Mutations in a minibinder against a DUF6471 domain-containing protein

A lone tyrosine was the only aromatic residue in an otherwise aliphatic and polar, largely helical site on the target, a DUF6471 domain-containing protein from a Gammaproteobacteria bacterium. A 94-residue minibinder was varied against this site. All structures and all changes in binding were computed, and none was checked by experiment.

Target sequence: MQTAQKSPPHYVHDPKWATGVSRLIKAHMAATGITYADLSAKLKNLGTSQSPENLRVKINRGNFGAQLFVQLLIVMGKTEINLKELELIVDNVDL

Starting binder sequence: DELRDSLDNAVAYLNYMYYVIRADLKELIEAGGKSEEGRKELEKIYKEADKQRKYAKRQIKIAKKNGFSKKTIDKFEKYFNIFIEILEILEKLA

The predicted pose of the binder on its target:
Amino acid sequence: MQTAQKSPPHYVHDPKWATGVSRLIKAHMAATGITYADLSAKLKNLGTSQSPENLRVKINRGNFGAQLFVQLLIVMGKTEINLKELELIVDNVDL
Amino acid sequence: DELRDSLDNAVAYLNYMYYVIRADLKELIEAGGKSEEGRKELEKIYKEADKQRKYAKRQIKIAKKNGFSKKTIDKFEKYFNIFIEILEILEKLA
Repeated sequence: MQTAQKSPPHYVHDPKWATGVSRLIKAHMAATGITYADLSAKLKNLGTSQSPENLRVKINRGNFGAQLFVQLLIVMGKTEINLKELELIVDNVDL
Repeated sequence: DELRDSLDNAVAYLNYMYYVIRADLKELIEAGGKSEEGRKELEKIYKEADKQRKYAKRQIKIAKKNGFSKKTIDKFEKYFNIFIEILEILEKLA
């Protein structure tokens, strides 16, 4: 059997960035008062099926794709993100 | 449960706001207070830091009331103290 060999992944594999993204999403959840159940319901309106439990795991691990990341920001009402602030979080995750 | 999630997200929020406020404070210091805009920015940063100090204290009360671990409470006490330090810096700059 010959499988289509994927090229080596060209994605970032850095725990600091996973933690940084996790903290960013959770910070915005706190700022808006949105729970994982709320996120799950709002994502359904975009056609994305994710249980609250799956979201909790993915968001705490910070290991999800760019499409879900953008959807999470949109459903929380974020039209902009400040990349300098994200970098500061990433650079200081050891704190 | 939702309270545990809420407290966990609150820590992330305080972390996020610390870096926002820290960046604004750095810019204020570098600008040297040459303008009335600098004094307005100082007041804005002060109000924001004071809000975060109060928020952290509220989370400490909630966590203690609901029997959360010392580790959880210590995270909020860390941010409470950080924002007190920032307020002290701002008071010296005023």

The starting design lay against the target along its first helix. At one end of the interface, binder Asp5 met that tyrosine, target Tyr36. The middle of the helix crossed target Ala27, Ala30 and Ala31, and the far end reached target Leu88, Ile89, Asn92 and Leu95. Each variant was made from, and compared with, the running best, which was initially the starting design. All mutations were in the binder, in its first helix unless noted.

(1) Ala12Leu + Val20Ile enlarged two nonpolar side chains. Ala12 had packed against target Arg23, Lys26 and Ala27, and Val20 against target Glu85. Predicted binding was much weaker, and no reliable bound arrangement emerged. An alanine lying so close to a target helix may have left no room for leucine, although the isoleucine could also have been responsible.

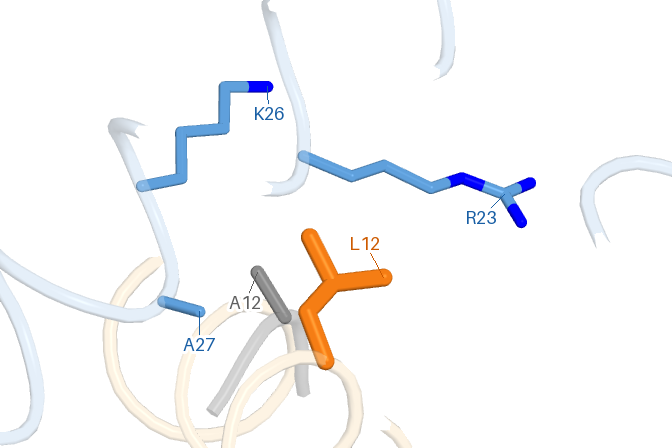
Ala12Leu beside target Arg23, Lys26 and Ala27, with the old side chain in gray, the new one in orange and target residues in blue. Here and below, any dashes link polar atoms that lie close in one sampled model; the text follows the consensus of the predictions, so the two can differ.

(2) Asp8Glu + Tyr13Trp lengthened an acid that had formed a salt bridge with target Lys26 and enlarged a ring that had rested on target Ala30 and Ala31. The pair was predicted to be strongly deleterious. The binder could not be placed with confidence, so no new contacts could be assigned. Charge and aromatic character were both conserved, which suggested that reach or shape mattered at one or both positions.

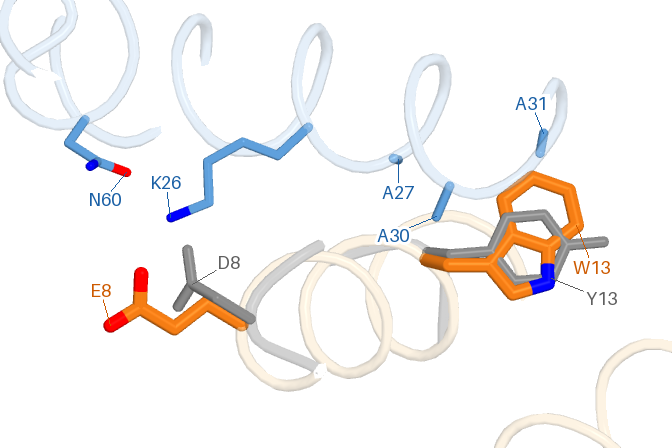
Asp8Glu + Tyr13Trp with target Lys26, Ala27, Ala30, Ala31 and Asn60.

(3) Asp5Phe + Tyr19Trp altered both ends of the interface. Asp5 had lain against target Tyr36 and paired with target Arg56, while Tyr19 had covered target Leu88, Ile89, Asn92 and Leu95. The variant came out far behind in the prediction, with its position on the target uncertain. Phenylalanine could not have preserved the salt bridge, and tryptophan may have been too bulky.

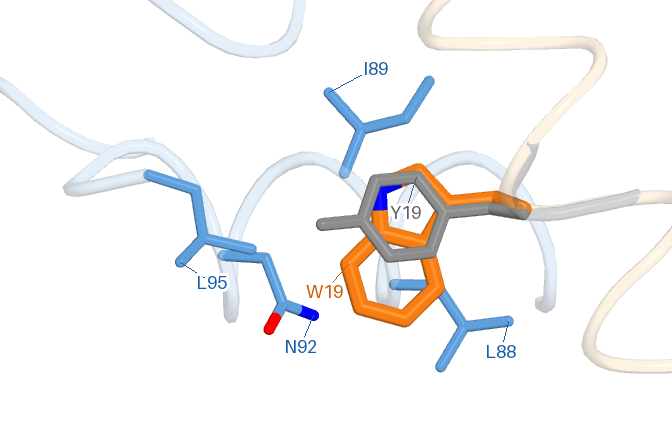
Tyr19Trp, overlaid on the earlier design's pose, with target Leu88, Ile89, Asn92 and Leu95.

(4) Asn9Asp + Tyr19Trp combined the same tryptophan with a new negative charge at Asn9, which had packed against target Lys26 and Ala30. This combination was expected to hurt greatly, and it gave no dependable model of the complex. The recurring tryptophan was a natural suspect, but the cost of partly burying a carboxylate against an alanine could also have explained the result.

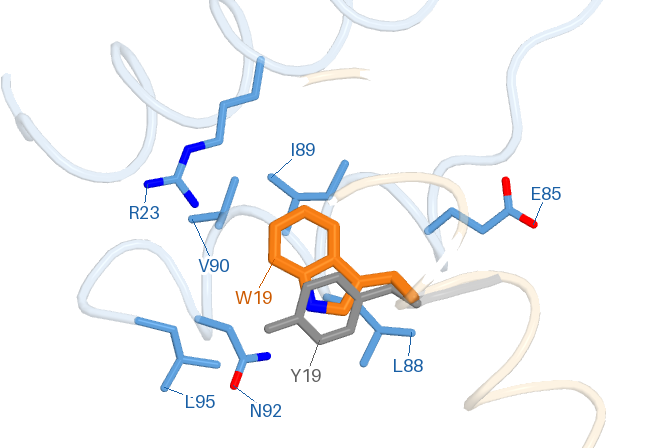
Tyr19Trp, overlaid on the earlier design's pose, among target residues including Leu88, Ile89, Asn92 and Leu95.

(5) Tyr13Phe + Val20Ala removed the hydroxyl from the ring over target Ala30 and Ala31 and shortened the side chain that had touched target Glu85. Despite the modest chemical changes, the variant was far inferior by the computed score. Its docking was unresolved. The earlier contacts offered little explanation, since no hydrogen bond to the target had been seen for that hydroxyl.

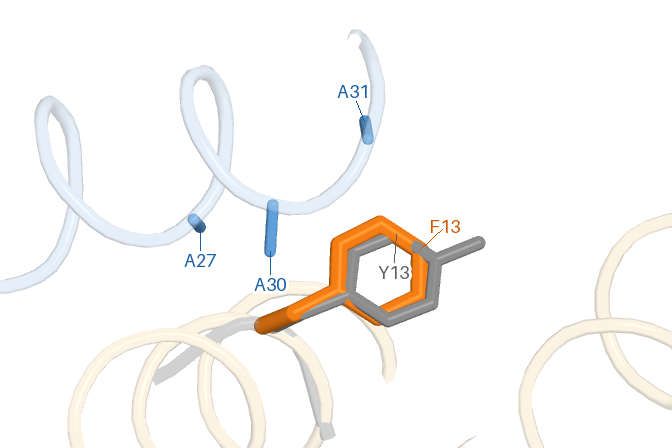
Tyr13Phe with target Ala27, Ala30 and Ala31.

(6) Tyr16Leu replaced a ring that had packed against target Leu24, Ala27 and Glu85 and hydrogen-bonded to Glu85. The mutation was predicted to be beneficial, and the variant became the running best. Leu16 gave up the hydrogen bond and the Leu24 contact but stayed against Ala27 and Glu85 and reached target Ile89. Elsewhere, binder Tyr13 gained contact with target Ala27 and binder Arg22 formed a hydrogen bond to target Asn92, while binder Val20 left Glu85. A compact hydrophobic side chain probably fitted between Ala27 and Ile89 better than the ring, letting the helix settle differently.

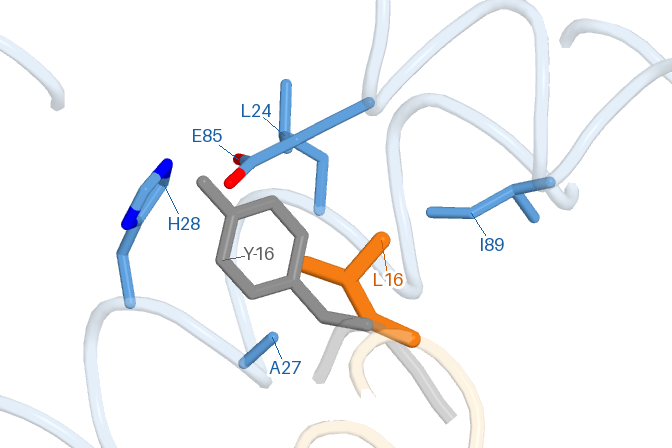
Tyr16Leu with target Leu24, Ala27, His28, Glu85 and Ile89.

(7) Tyr13Asn + Arg22His shortened the residue covering target Ala27, Ala30 and Ala31 and the one hydrogen-bonded to target Asn92. In the prediction, the variant fell far behind the Leu16 design, and no convincing complex was obtained. Asparagine would have offered little nonpolar surface to the alanines, and histidine may not have reached Asn92. The two effects could not be separated.

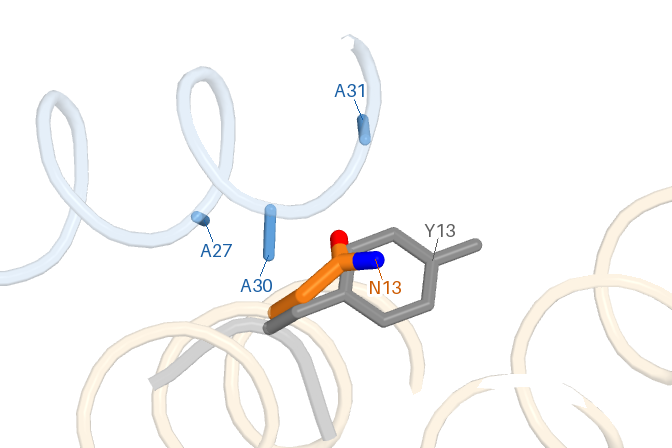
Tyr13Asn with target Ala27, Ala30 and Ala31.

(8) Leu16Glu + Tyr55Leu changed the leucine lying against target Ala27, Glu85 and Ile89, along with a second-helix tyrosine that had only grazed target Ala30. Much weaker binding was predicted, without a well-defined placement. A carboxylate next to Glu85 and within nonpolar surroundings was plausibly unfavorable, though losing Tyr55 might also have disturbed the binder's own packing.

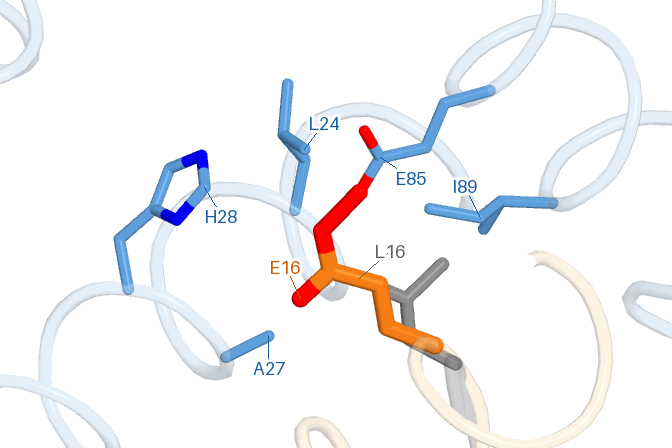
Leu16Glu with target Leu24, Ala27, His28, Glu85 and Ile89.

(9) Ser6Arg + Tyr19Val changed a serine with no persistent target contact and a tyrosine that, in the running best, packed against target Leu88, Ile89 and Asn92 and hydrogen-bonded to the Asn92 backbone. The variant came out ahead in the prediction, and both mutations were carried forward with Leu16. Arg6 made no lasting contact either. Val19 retained only the packing against Leu88 and Asn92, but binder Ala23 now also met target Leu88. The smaller side chain may have allowed this end of the helix to approach more closely, although neither mutation was tested alone.

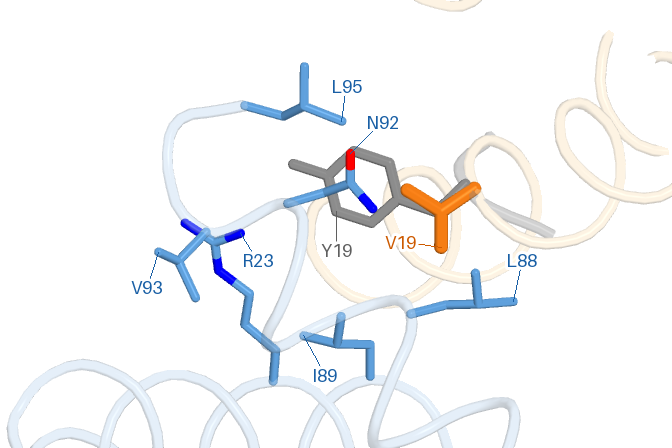
Tyr19Val with target Arg23, Leu88, Ile89, Asn92, Val93 and Leu95.

(10) Asn9Gln + Leu16Arg lengthened the amide against target Lys26 and Ala30 and put a positive charge in place of the leucine against target Ala27, Glu85 and Ile89. Together they were predicted to be deleterious. Gln9 added contact with target Met29, Arg16 formed a salt bridge with Glu85 while still touching Ala27 and Ile89, and binder Val20 returned to Glu85. These additions did not explain the decline. One possibility was that burying part of a charged, flexible side chain cost more than the salt bridge repaid.

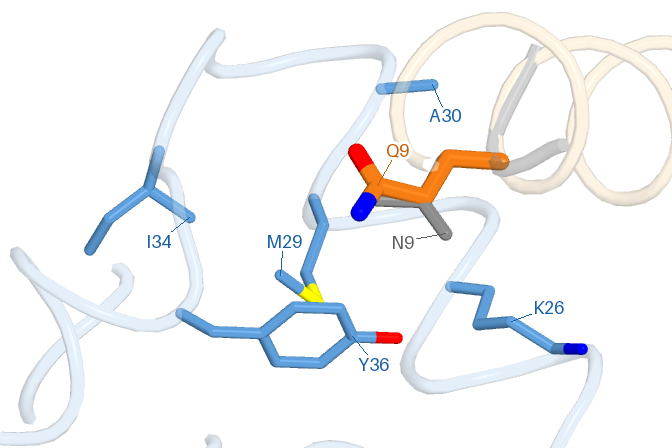
Asn9Gln with target Lys26, Met29, Ala30, Ile34 and Tyr36.

(11) Tyr18Arg + Val19Phe exchanged neighboring residues, Tyr18 having packed against target Leu95 and Val19 against target Leu88 and Asn92. The expected effect was a large loss of binding. Arg18 only brushed Leu95, and Phe19 lay against Asn92 and Leu95 instead of Leu88. Binder Arg22 lost its hydrogen bond to target Asn92, and binder Ala23 parted from Leu88. The ring at position 19 may have held the helix away, while the arginine probably covered Leu95 less well than tyrosine had.

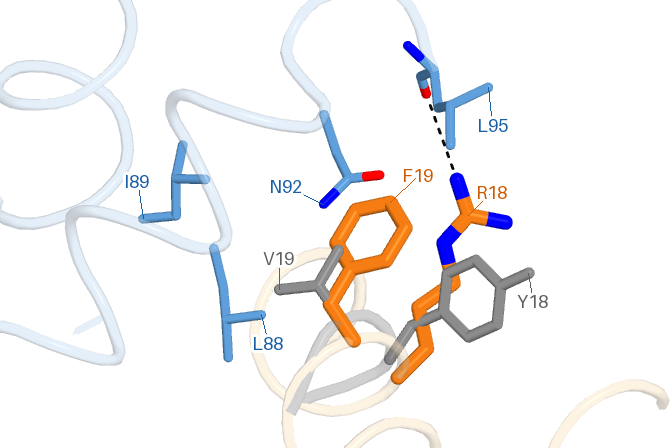
Tyr18Arg + Val19Phe with target Leu88, Ile89, Asn92 and Leu95.

(12) Tyr13Val + Val19Trp reduced the side chain over target Ala27, Ala30 and Ala31 and enlarged the one against target Leu88 and Asn92. Predicted binding was far weaker, and the binder's location could not be established. Exposed alanines and crowding near Leu88 were both plausible causes.

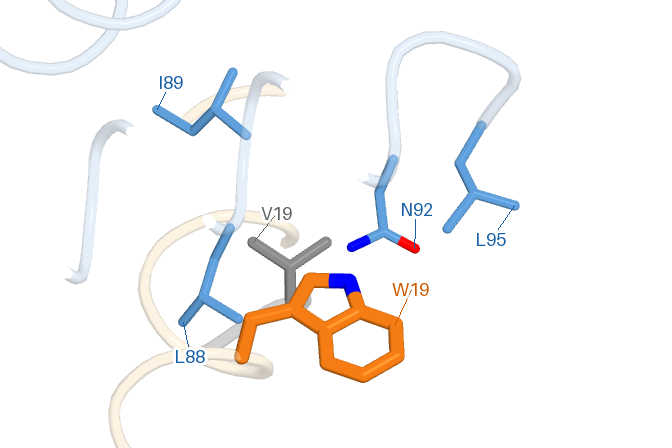
Val19Trp with target Leu88, Ile89, Asn92 and Leu95.

(13) Lys71Glu reversed a charge in the third helix, at a residue with no sustained target contact. The mutation was predicted to be neutral and was not retained. Glu71 also stayed clear of the target, consistent with a position that had little influence on the interface.

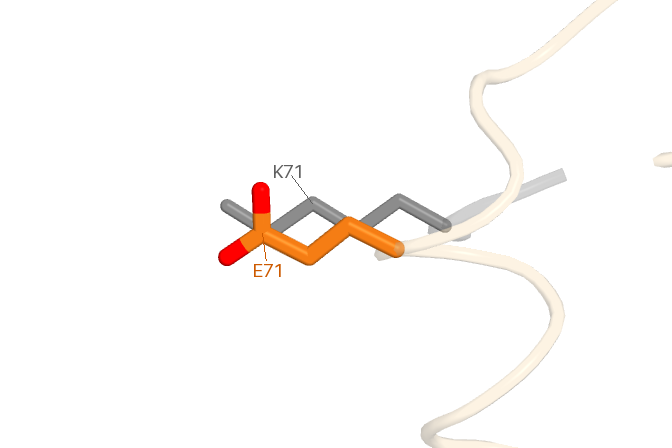
Lys71Glu, with no target residue near enough to be drawn.

(14) Asn15Ile + Val19Leu added nonpolar bulk at Asn15, which had made glancing contact with target Arg23, Ile89 and Leu95, and at Val19, against target Leu88 and Asn92. The variant was inferior by the computed score. Ile15 only skimmed Arg23 and Leu95, whereas Leu19 extended its packing to Ile89 and Leu95. Binder Asp24 gained a salt bridge with target Lys84, and binder Tyr79 packed against Leu95 and hydrogen-bonded to its backbone. However, binder Asp8 lost its salt bridge with target Lys26. The binder may have shifted toward one end of the site at the expense of the other.

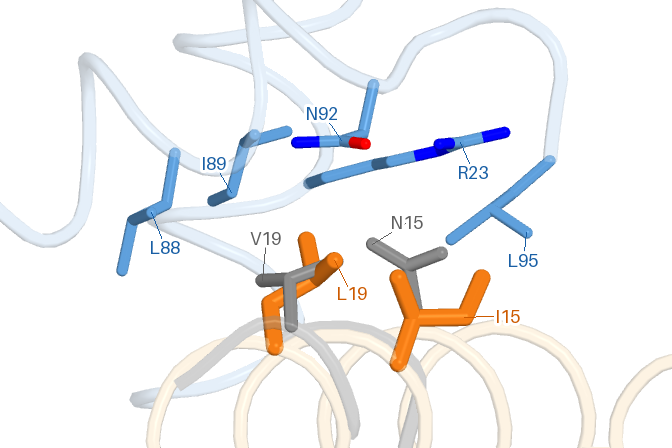
Asn15Ile + Val19Leu with target Arg23, Leu88, Ile89, Asn92 and Leu95.

(15) Arg6Lys kept the positive charge at a position that had no stable contact with the target. Predicted binding was essentially unchanged, and Arg6 was kept. Lys6 made only marginal contact with target Thr35, so the choice of basic residue at this edge appeared unimportant.

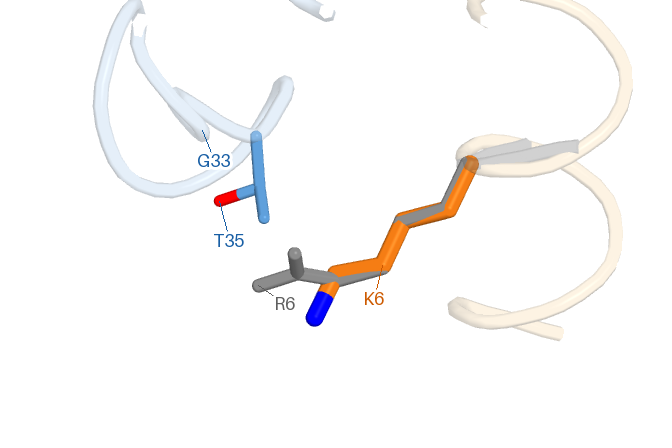
Arg6Lys with target Gly33 and Thr35.

(16) Arg22Lys made the same substitution at the residue hydrogen-bonded to target Asn92. This variant came out behind in the prediction. Lys22 lost the hydrogen bond and scarcely reached Asn92. Because the charge was conserved and nothing else was mutated, the length and hydrogen-bonding geometry of arginine were the likely advantage.

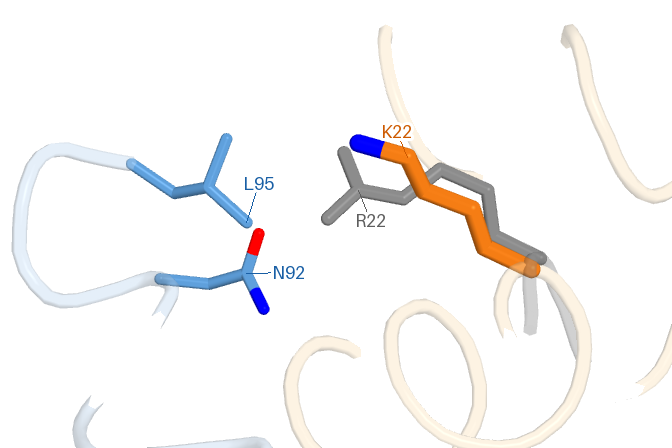
Arg22Lys with target Asn92 and Leu95.

The best design overall was variant 9, which differed from the start by Ser6Arg + Tyr16Leu + Tyr19Val. Its predicted binding was stronger than that of the starting design, and its interface was modelled with confidence.

Final binder sequence: DELRDRLDNAVAYLNLMYVVIRADLKELIEAGGKSEEGRKELEKIYKEADKQRKYAKRQIKIAKKNGFSKKTIDKFEKYFNIFIEILEILEKLA

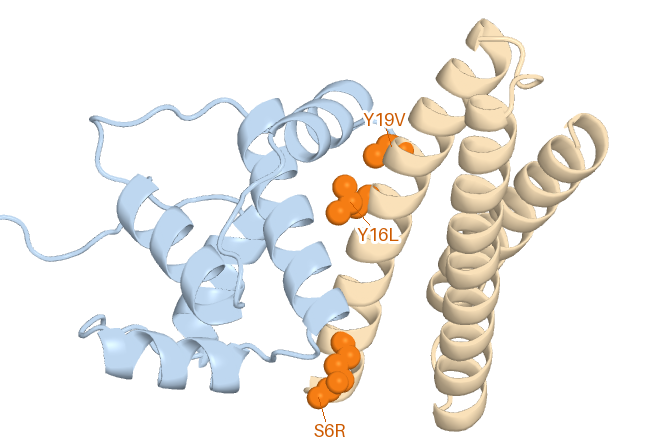
The final complex, with the target in pale blue, the binder in pale orange and the side chains that differ from the start as orange spheres.

The predictions favored a closely fitting first helix with compact nonpolar residues at binder positions 16 and 19: leucine against target Ala27 and Ile89, and valine against target Leu88. They also favored arginine at position 22 for its hydrogen bond to target Asn92. Single mutations supported Leu16 and Arg22, whereas the evidence for Val19 came from pairs.

The remaining interface of the best design suggested what to preserve. Binder Asp5 and Asp8 supplied acids for target Arg56 and Lys26, Asn9 and the small Ala12 lay against the Lys26 helix, and Ala23 met target Leu88. Binder Tyr13 covered the target's alanine patch, and Tyr18 covered target Leu95. Every variant that replaced Tyr13 fared much worse in the predictions, although each carried a second mutation. With the same caveat, the predictions disfavored charge at position 16, added bulk at position 12 and side chains larger than valine at position 19. Extra contacts or a new salt bridge did not by themselves ensure stronger predicted binding.